The target is a bacterial Hcp1 family type VI secretion system effector.

Target sequence: MASDIFLQIDGIKGESTDKDHSEWIEVLSFNWGVSQMASGSASSAGGGSTQRADFQDLSIVKELDSSSTLINKACWGGQHIDKVVLELNRAAGDKRQKYMEYKMENVIISSVSIGGGGGGIPTESVTFNYGKLTTTYTKQARKGGGGSGEVPAGWNLEENVHI

Starting minibinder sequence: HESEEERRLRELREEWRTELRPEFEREFREWREEFLRRGGRGNEMQEGYRFMLRFFYRHGMGEYSAFQEEFQQAYQFMRRVLAQ

Folding the sequences together gives this model.
């Protein structure tokens, strides 16, 4: 079954044979969020309300594959990773198109948890902590590819600034 | 012979070893105490990592991959502190 979710980790290859995502990591599910908390002490020195946004680590679930041992090593060693990209795809007529992208920069693999029951391929949960995050939504073209548009938004957590 | 960029990196790595690492460790402990006082449970590792990245950036070490050894040392210290 073709995957709808693909992950690319700089320096760590997966096993995907999808023509557009050769050697990417195929992902079963993901989770990410951000929340903003209202401050009861907004008169406190130094803190702007935008500095209180809480950006979650991005987490994914994948099946064990050839990337797994390298992911473990990167987590154990605290390896700095330049870029990690998560792509979501959907059917668009006879093709599949990216509709959402989460691009993380200055990444560390913050946790890896693996589980298996002896019946199937084990699954792993992997979390990514990042210095920058850019999300990009891609509109589906209606009339044969014309007017496809991107809607990006991002945040540089290293400097606490919007990008 | 050594390029200007290679000299800059070497000098920053030396500064890390002699001055910045002790400063990072002191500041990280202070940050953690403040983080816990503010009720920052559940996201300590995430926020600690961002503190670490900001420290490196502020001190001219924002090309993190050029400082992998220094990065690893800071990360391991952070993990040890957060495990306490």
């Amino acid at each position: 079954m073709a995957s709808d979710i693909f992950l690319q980790i700089d320096g760590i290859k997966g096993e995907s044979t999808d023509k557009d995502h050769s050697e990417w990591i195929e992902v079963l599910s993901f989770n990410w969020g951000v929340s903003q908390m209202a401050s009861g002490s907004a008169s406190s020195a130094g803190g702007g309300s935008t500095q209180r946004a809480d950006f979650q680590d991005l987490s994914i679930v994948k099946e064990l594959d050839s990337s797994s041992t390298l992911i473990n090593k990167a987590c154990w060693g605290g390896q700095h990773i330049d870029k990690v990209v998560l792509e979501l795809n959907r059917a668009a007529g006879d093709k599949r198109q990216k509709y959402m992208e989460y691009k993380m920069e200055n990444v560390i693999i913050s946790s890896v948890s693996i589980g298996g029951g002896g019946g199937g391929i084990p699954t792993e949960s992997v979390t990514f902590n990042y210095g920058k995050l850019t999300t990009t939504y891609t509109k589906q073209a209606r009339k044969g590819g014309g007017g496809s548009g991107e809607v990006p938004a991002g945040w540089n957590l290293e400097e606490n600034v919007h990008i | 012979h050594e390029s200007e960029e290679e000299r800059r990196l070497r000098e920053l790595r030396e500064e890390w070893r002699t001055e910045l690492r002790p400063e990072f460790e002191r500041e990280f402990r202070e940050w953690r105490e403040e983080f816990l006082r503010r009720g920052g449970r559940g996201n300590e590792m995430q926020e600690g990592y961002r503190f670490m990245l900001r420290f490196f950036y502020r001190h001219g070490m924002g090309e993190y991959s050029a400082f992998q050894e220094e990065f690893q040392q800071a990360y391991q210290f952070m993990r040890r502190v957060l495990a306490q």

All structures, and all verdicts on whether a change helps, harms or spares binding, are computed rather than measured.

The first mutant changes R to H at position 50, in the binder's helix 2, where the arginine hydrogen-bonds to the backbone of target F55 and rests against L157. It ranks level with the starting design, which remains the incumbent. The histidine keeps the L157 contact and bonds to the backbone of target Y130 instead, apparently an even trade.

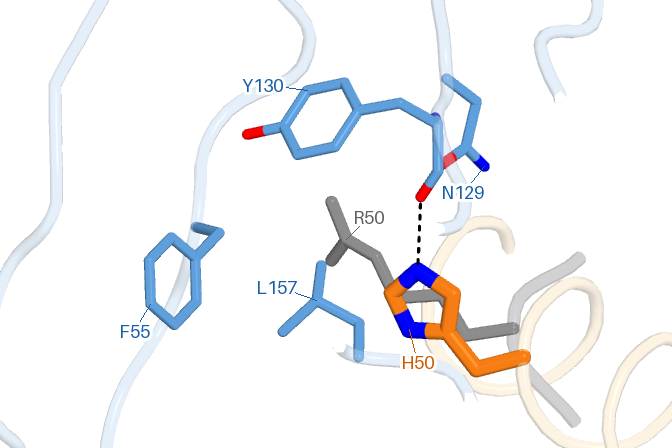
R to H at binder position 50, with the old side chain gray, the new one orange, and target F55, Y130 and L157 blue. Each close-up shows one of several predicted models, with close polar atoms joined by dashes; the discussion ignores those that don't recur across predictions.

The next mutant combines L to I at position 9, E to L at position 15 and Y to L at position 49. The first two sit in helix 1 without lasting target contact, while Y49, in helix 2, hydrogen-bonds to the backbone of target N106 and lies against I108, N129 and Y130. The combination ranks lower and is dropped. L49 touches target I108, S110 and N129 but loses N106 and Y130, and binder L53 loses target E158. These losses may outweigh a new salt bridge between binder R50 and target D57, though the helix 1 changes could also contribute.

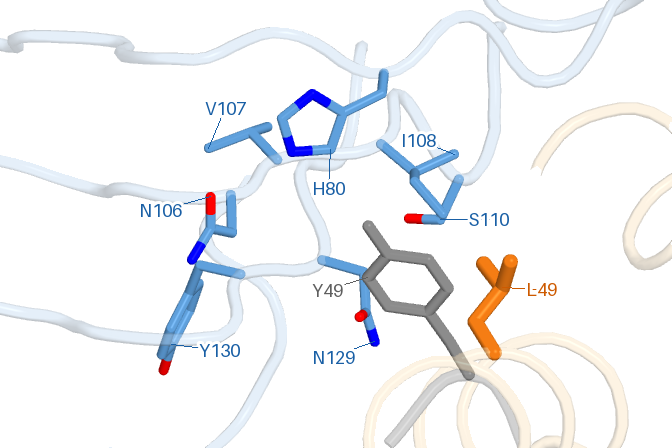
Y to L at binder position 49, with target N106, I108, S110, N129 and Y130.

Q to M at position 46 replaces a helix 2 glutamine that hydrogen-bonds with target F55, D57 and N129 and leans on Q56. The ranking is essentially unchanged, so the incumbent stays. Methionine settles against target D57, N129 and Y130, suggesting that nonpolar packing roughly repays the lost hydrogen bonds.

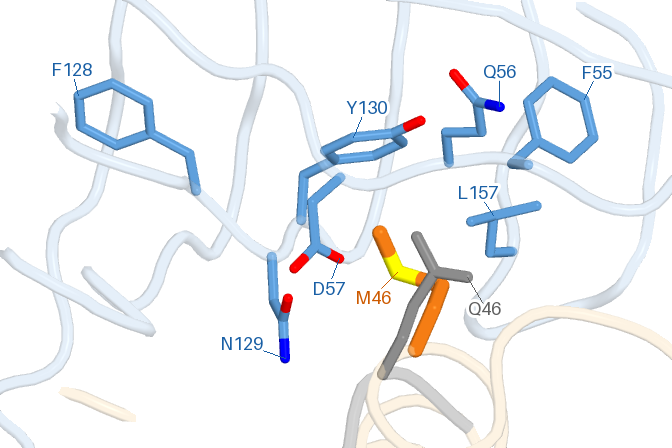
Q to M at binder position 46, with target F55, Q56, D57, N129 and Y130.

Another mutant carries N to R at position 43, in a loop, with Q to T at position 72 and R to F at position 79, both in helix 3. The old residues only graze the target, at D54, at G77, and at C75 and W76, respectively. The calculation strongly disfavors this mutant and finds no reliable placement for it. Such faint contacts do not explain the loss, and no single change can be blamed.

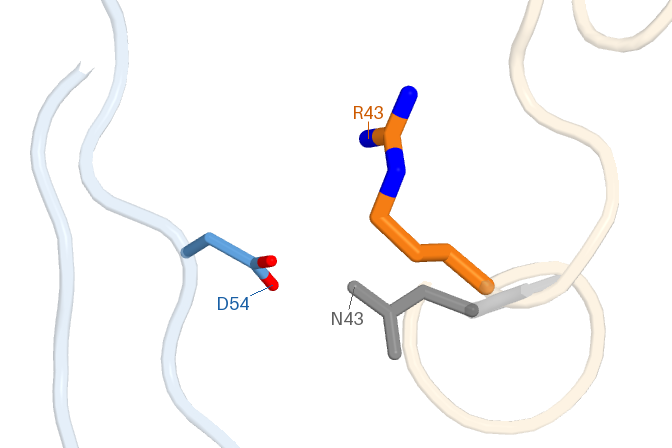
N to R at binder position 43, with target D54.

In helix 2, M to S at position 45 is tried together with Q to M at position 46 and Y to L at position 49. Binder M45 only brushes target N129, while Q46 and Y49 make the hydrogen bonds described above. This mutant ranks higher and becomes the incumbent.

Binder M46 now meets target D57, N129, Y130 and L157, and binder L49 covers target I108, N129 and Y130; S45 remains marginal. Nearby, binder N43 gains hydrogen bonds to target D54 and F55, binder E47 no longer sits near the like charge of D54, and binder Y57 leaves target E159. The methionine and leucine plausibly form a joint nonpolar patch over Y130. Neither was part of an improvement earlier, however, and the serine may matter, so the credit belongs to the set.

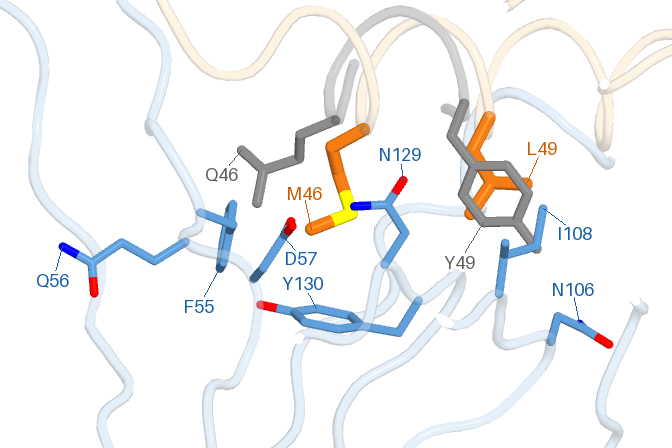
Q to M at binder position 46 and Y to L at position 49, with target D57, I108, N129 and Y130.

On this background come Y to W at position 57, S to A at position 65 and Y to F at position 75. Y57, in helix 2, now touches target V161 and H162; loop residue S65 hydrogen-bonds to target H80 and D82; and Y75, in helix 3, lies on target G78 and I108. The mutant ranks far worse, with no dependable model of the complex. Each change removes a hydroxyl, and the loss of the serine's bonds is a plausible cause, though it is not isolated.

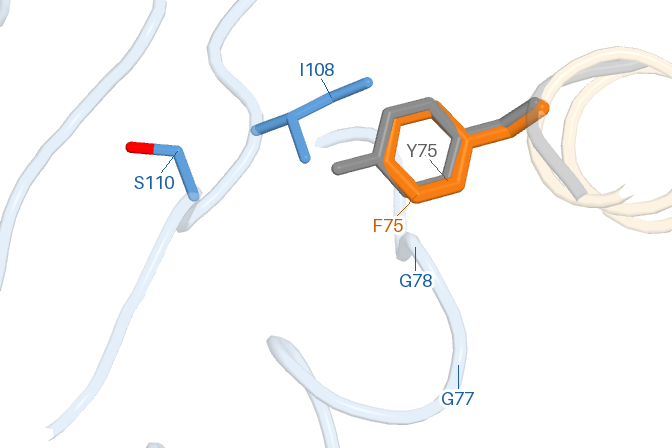
Y to F at binder position 75, overlaid on the incumbent's pose, with target G78 and I108.

Y to F at position 64 alters a binder loop residue that nestles against target H80 and N106. It ranks far lower, and its position on the target becomes uncertain. Only the hydroxyl is removed, which points to a polar role. Y64 hydrogen-bonds to target E158 in the starting design, but that bond is not evident in the incumbent, so the explanation is tentative.

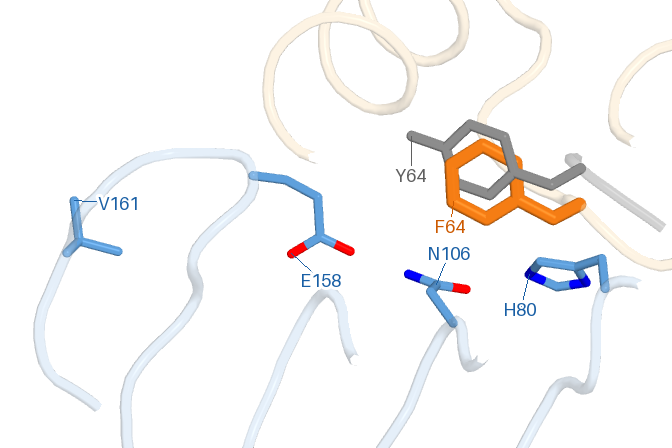
Y to F at binder position 64, with target H80, N106 and E158.

F to P at position 71 replaces a helix 3 ring that contacts target H80 and I108. This change is heavily disfavored, and no convincing complex emerges. Proline removes the aromatic surface and lacks the backbone NH that a helix uses, so both packing and fold may suffer.

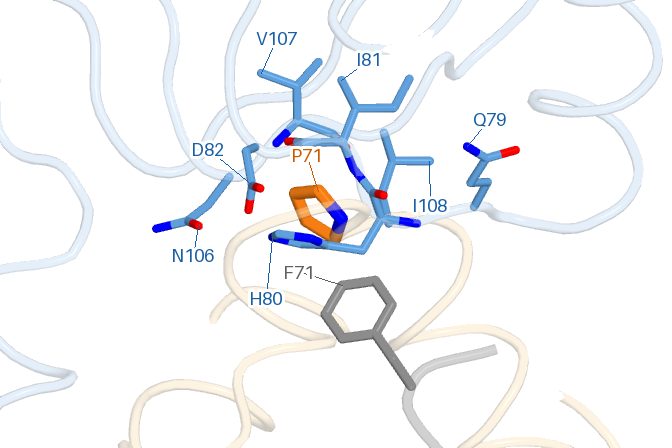
F to P at binder position 71, overlaid on the incumbent's pose, with target H80 and I108.

The next mutant joins R to P at position 41, S to D at position 65 and Q to Y at position 68. In the binder's loops, R41 touches target M37 and S65 bonds to target H80 and D82; in helix 3, Q68 lies against H80 and bonds to its backbone. The result ranks far below the incumbent and cannot be placed reliably. Aspartate may repel target D82, tyrosine may crowd H80, and proline may constrain the loop, but these effects cannot be separated.

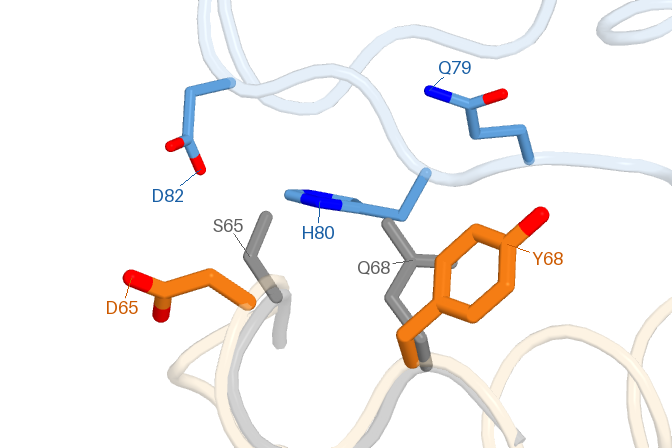
S to D at binder position 65 and Q to Y at position 68, overlaid on the incumbent's pose, with target Q79, H80 and D82.

Back in helix 2, E to G at position 47 accompanies R to Y at position 50 and R to V at position 54. Binder E47 skims target R52, binder R50 rests on target L157 and bonds to its backbone, and binder R54 touches target V161. The mutant ranks much worse, leaving no trustworthy interface to inspect. Glycine and valine both suit helices poorly, and losing the arginine contacts may add to the cost.

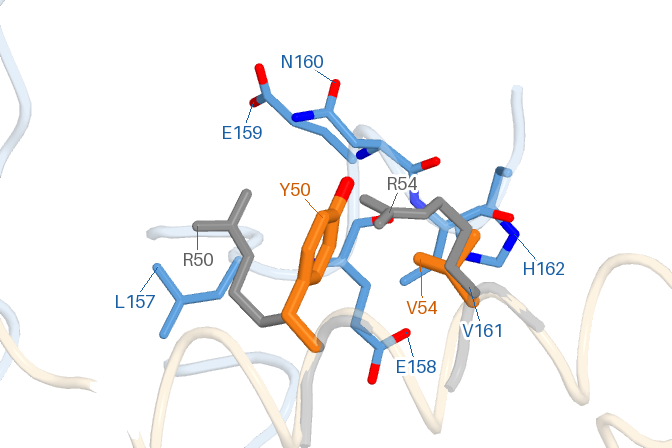
R to Y at binder position 50 and R to V at position 54, overlaid on the incumbent's pose, with target L157, E158 and V161.

R to G at position 50 is then tried alone, at the same contact with target L157. It is strongly disfavored by the calculation, which settles on no clear binding mode. The position appears to need a side chain, whether to pack and hydrogen-bond or to keep helix 2 stable.

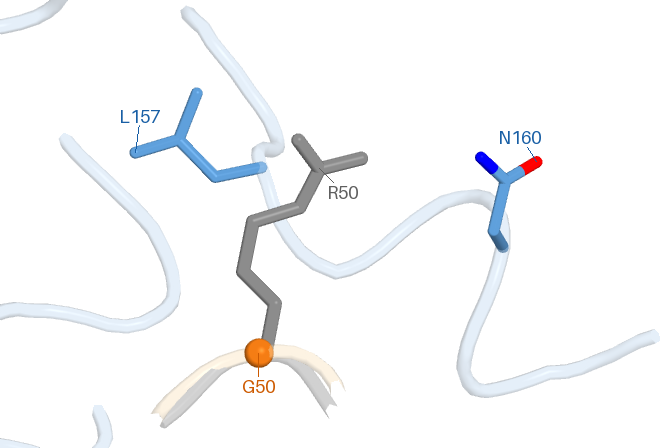
R to G at binder position 50, overlaid on the incumbent's pose, with target L157 and N160.

L to Y at position 53 changes a helix 2 leucine seated against target N106 and E158. The mutant ranks far lower and yields no credible complex. A likely reading is that the site has too little room for a long, rigid ring.

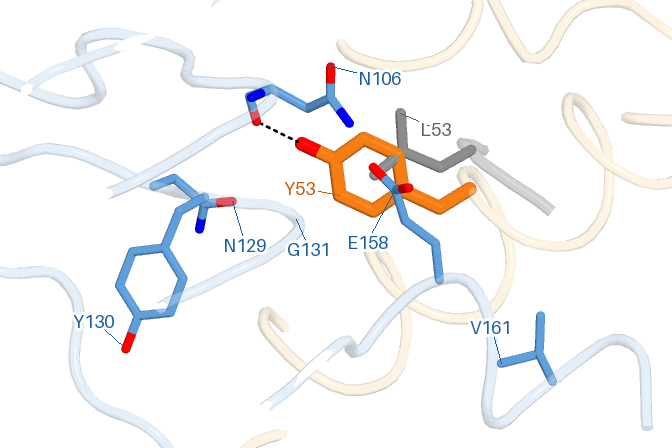
L to Y at binder position 53, with target N106, Y130 and E158.

Y to R at position 57 replaces the binder ring that lies on target V161 and H162. This mutant ranks better and takes over as incumbent. The arginine lies along target E158, forms a salt bridge with it and hydrogen-bonds to its backbone. A long, positively charged side chain probably suits this acidic stretch better than tyrosine does.

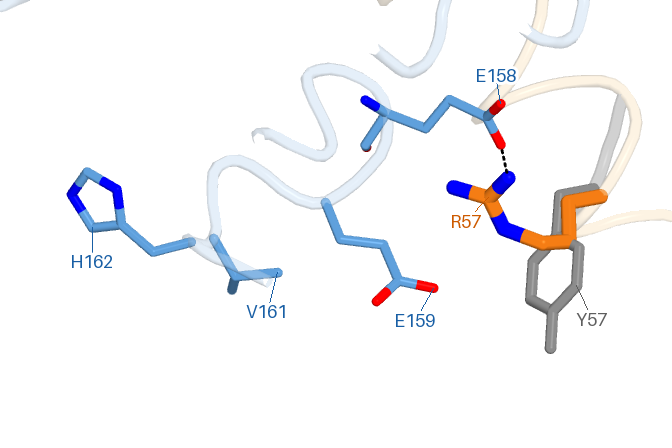
Y to R at binder position 57, with target E158, E159, V161 and H162.

R to H at position 50 is now repeated, with the arginine touching target L157 and E158 and bonding to the L157 backbone. The calculation favors the change, and it is carried forward. Histidine keeps both packing contacts and again bonds to the backbone of target Y130, although binder N43 loses its bond to target F55 and binder M46 leaves L157. Because the same change is neutral in the starting design, its value seems to depend on its neighbors. Perhaps a compact, mostly uncharged residue fits better once binder R57 pairs with target E158.

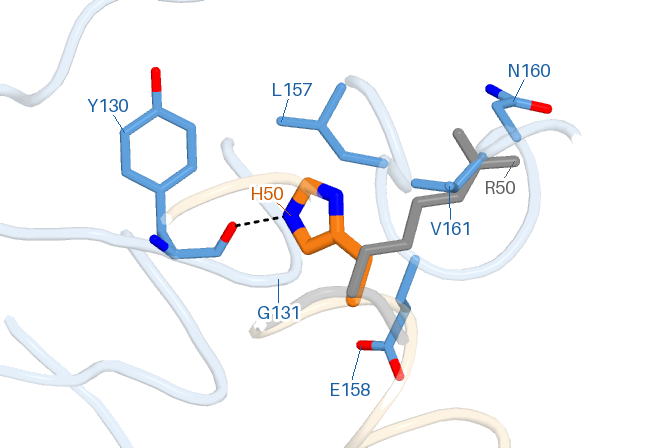
R to H at binder position 50, with target Y130, L157 and E158.

R to Q at position 38 affects a helix 1 residue with no persistent target contact. The mutant ranks about the same and is not kept. Glutamine makes no steady contact either, which probably explains the indifference.

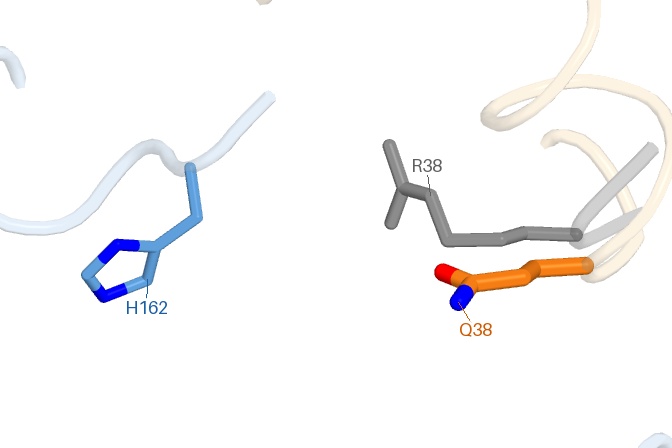
R to Q at binder position 38, with target H162.

The best design overall carries S45, M46, L49, H50 and R57. It ranks far higher than the start, and its interface is predicted with confidence.

Final sequence: HESEEERRLRELREEWRTELRPEFEREFREWREEFLRRGGRGNESMEGLHFMLRFFRRHGMGEYSAFQEEFQQAYQFMRRVLAQ

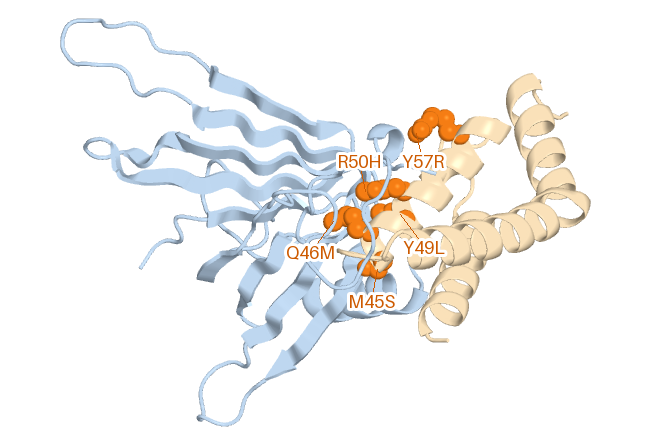
The final complex, with the target pale blue, the binder pale orange and the side chains that differ from the start as orange spheres.

The predictions favor a binder that engages adjoining patches of this target with different chemistry. On helix 2, they favor nonpolar M46 and L49 over target N129 and Y130, accompanied by S45, which bonds to N129 in the final model. Position 50 suits a side chain that both packs on target L157 and bonds to the target backbone, with histidine preferred in the final setting. Target E158 is best met by leucine at binder position 53 and arginine at 57, with binder R54 bonding to its backbone.

Around target H80, D82 and I108, the predictions favor keeping binder Y64 with its hydroxyl and the aromatic F71. Polar S65 and Q68 and aromatic Y75 also appear worth keeping, although they are changed only in combinations. The changes to avoid are glycine at 50, tyrosine at 53, phenylalanine at 64, proline at 71 and, less certainly, a negative charge facing target D82.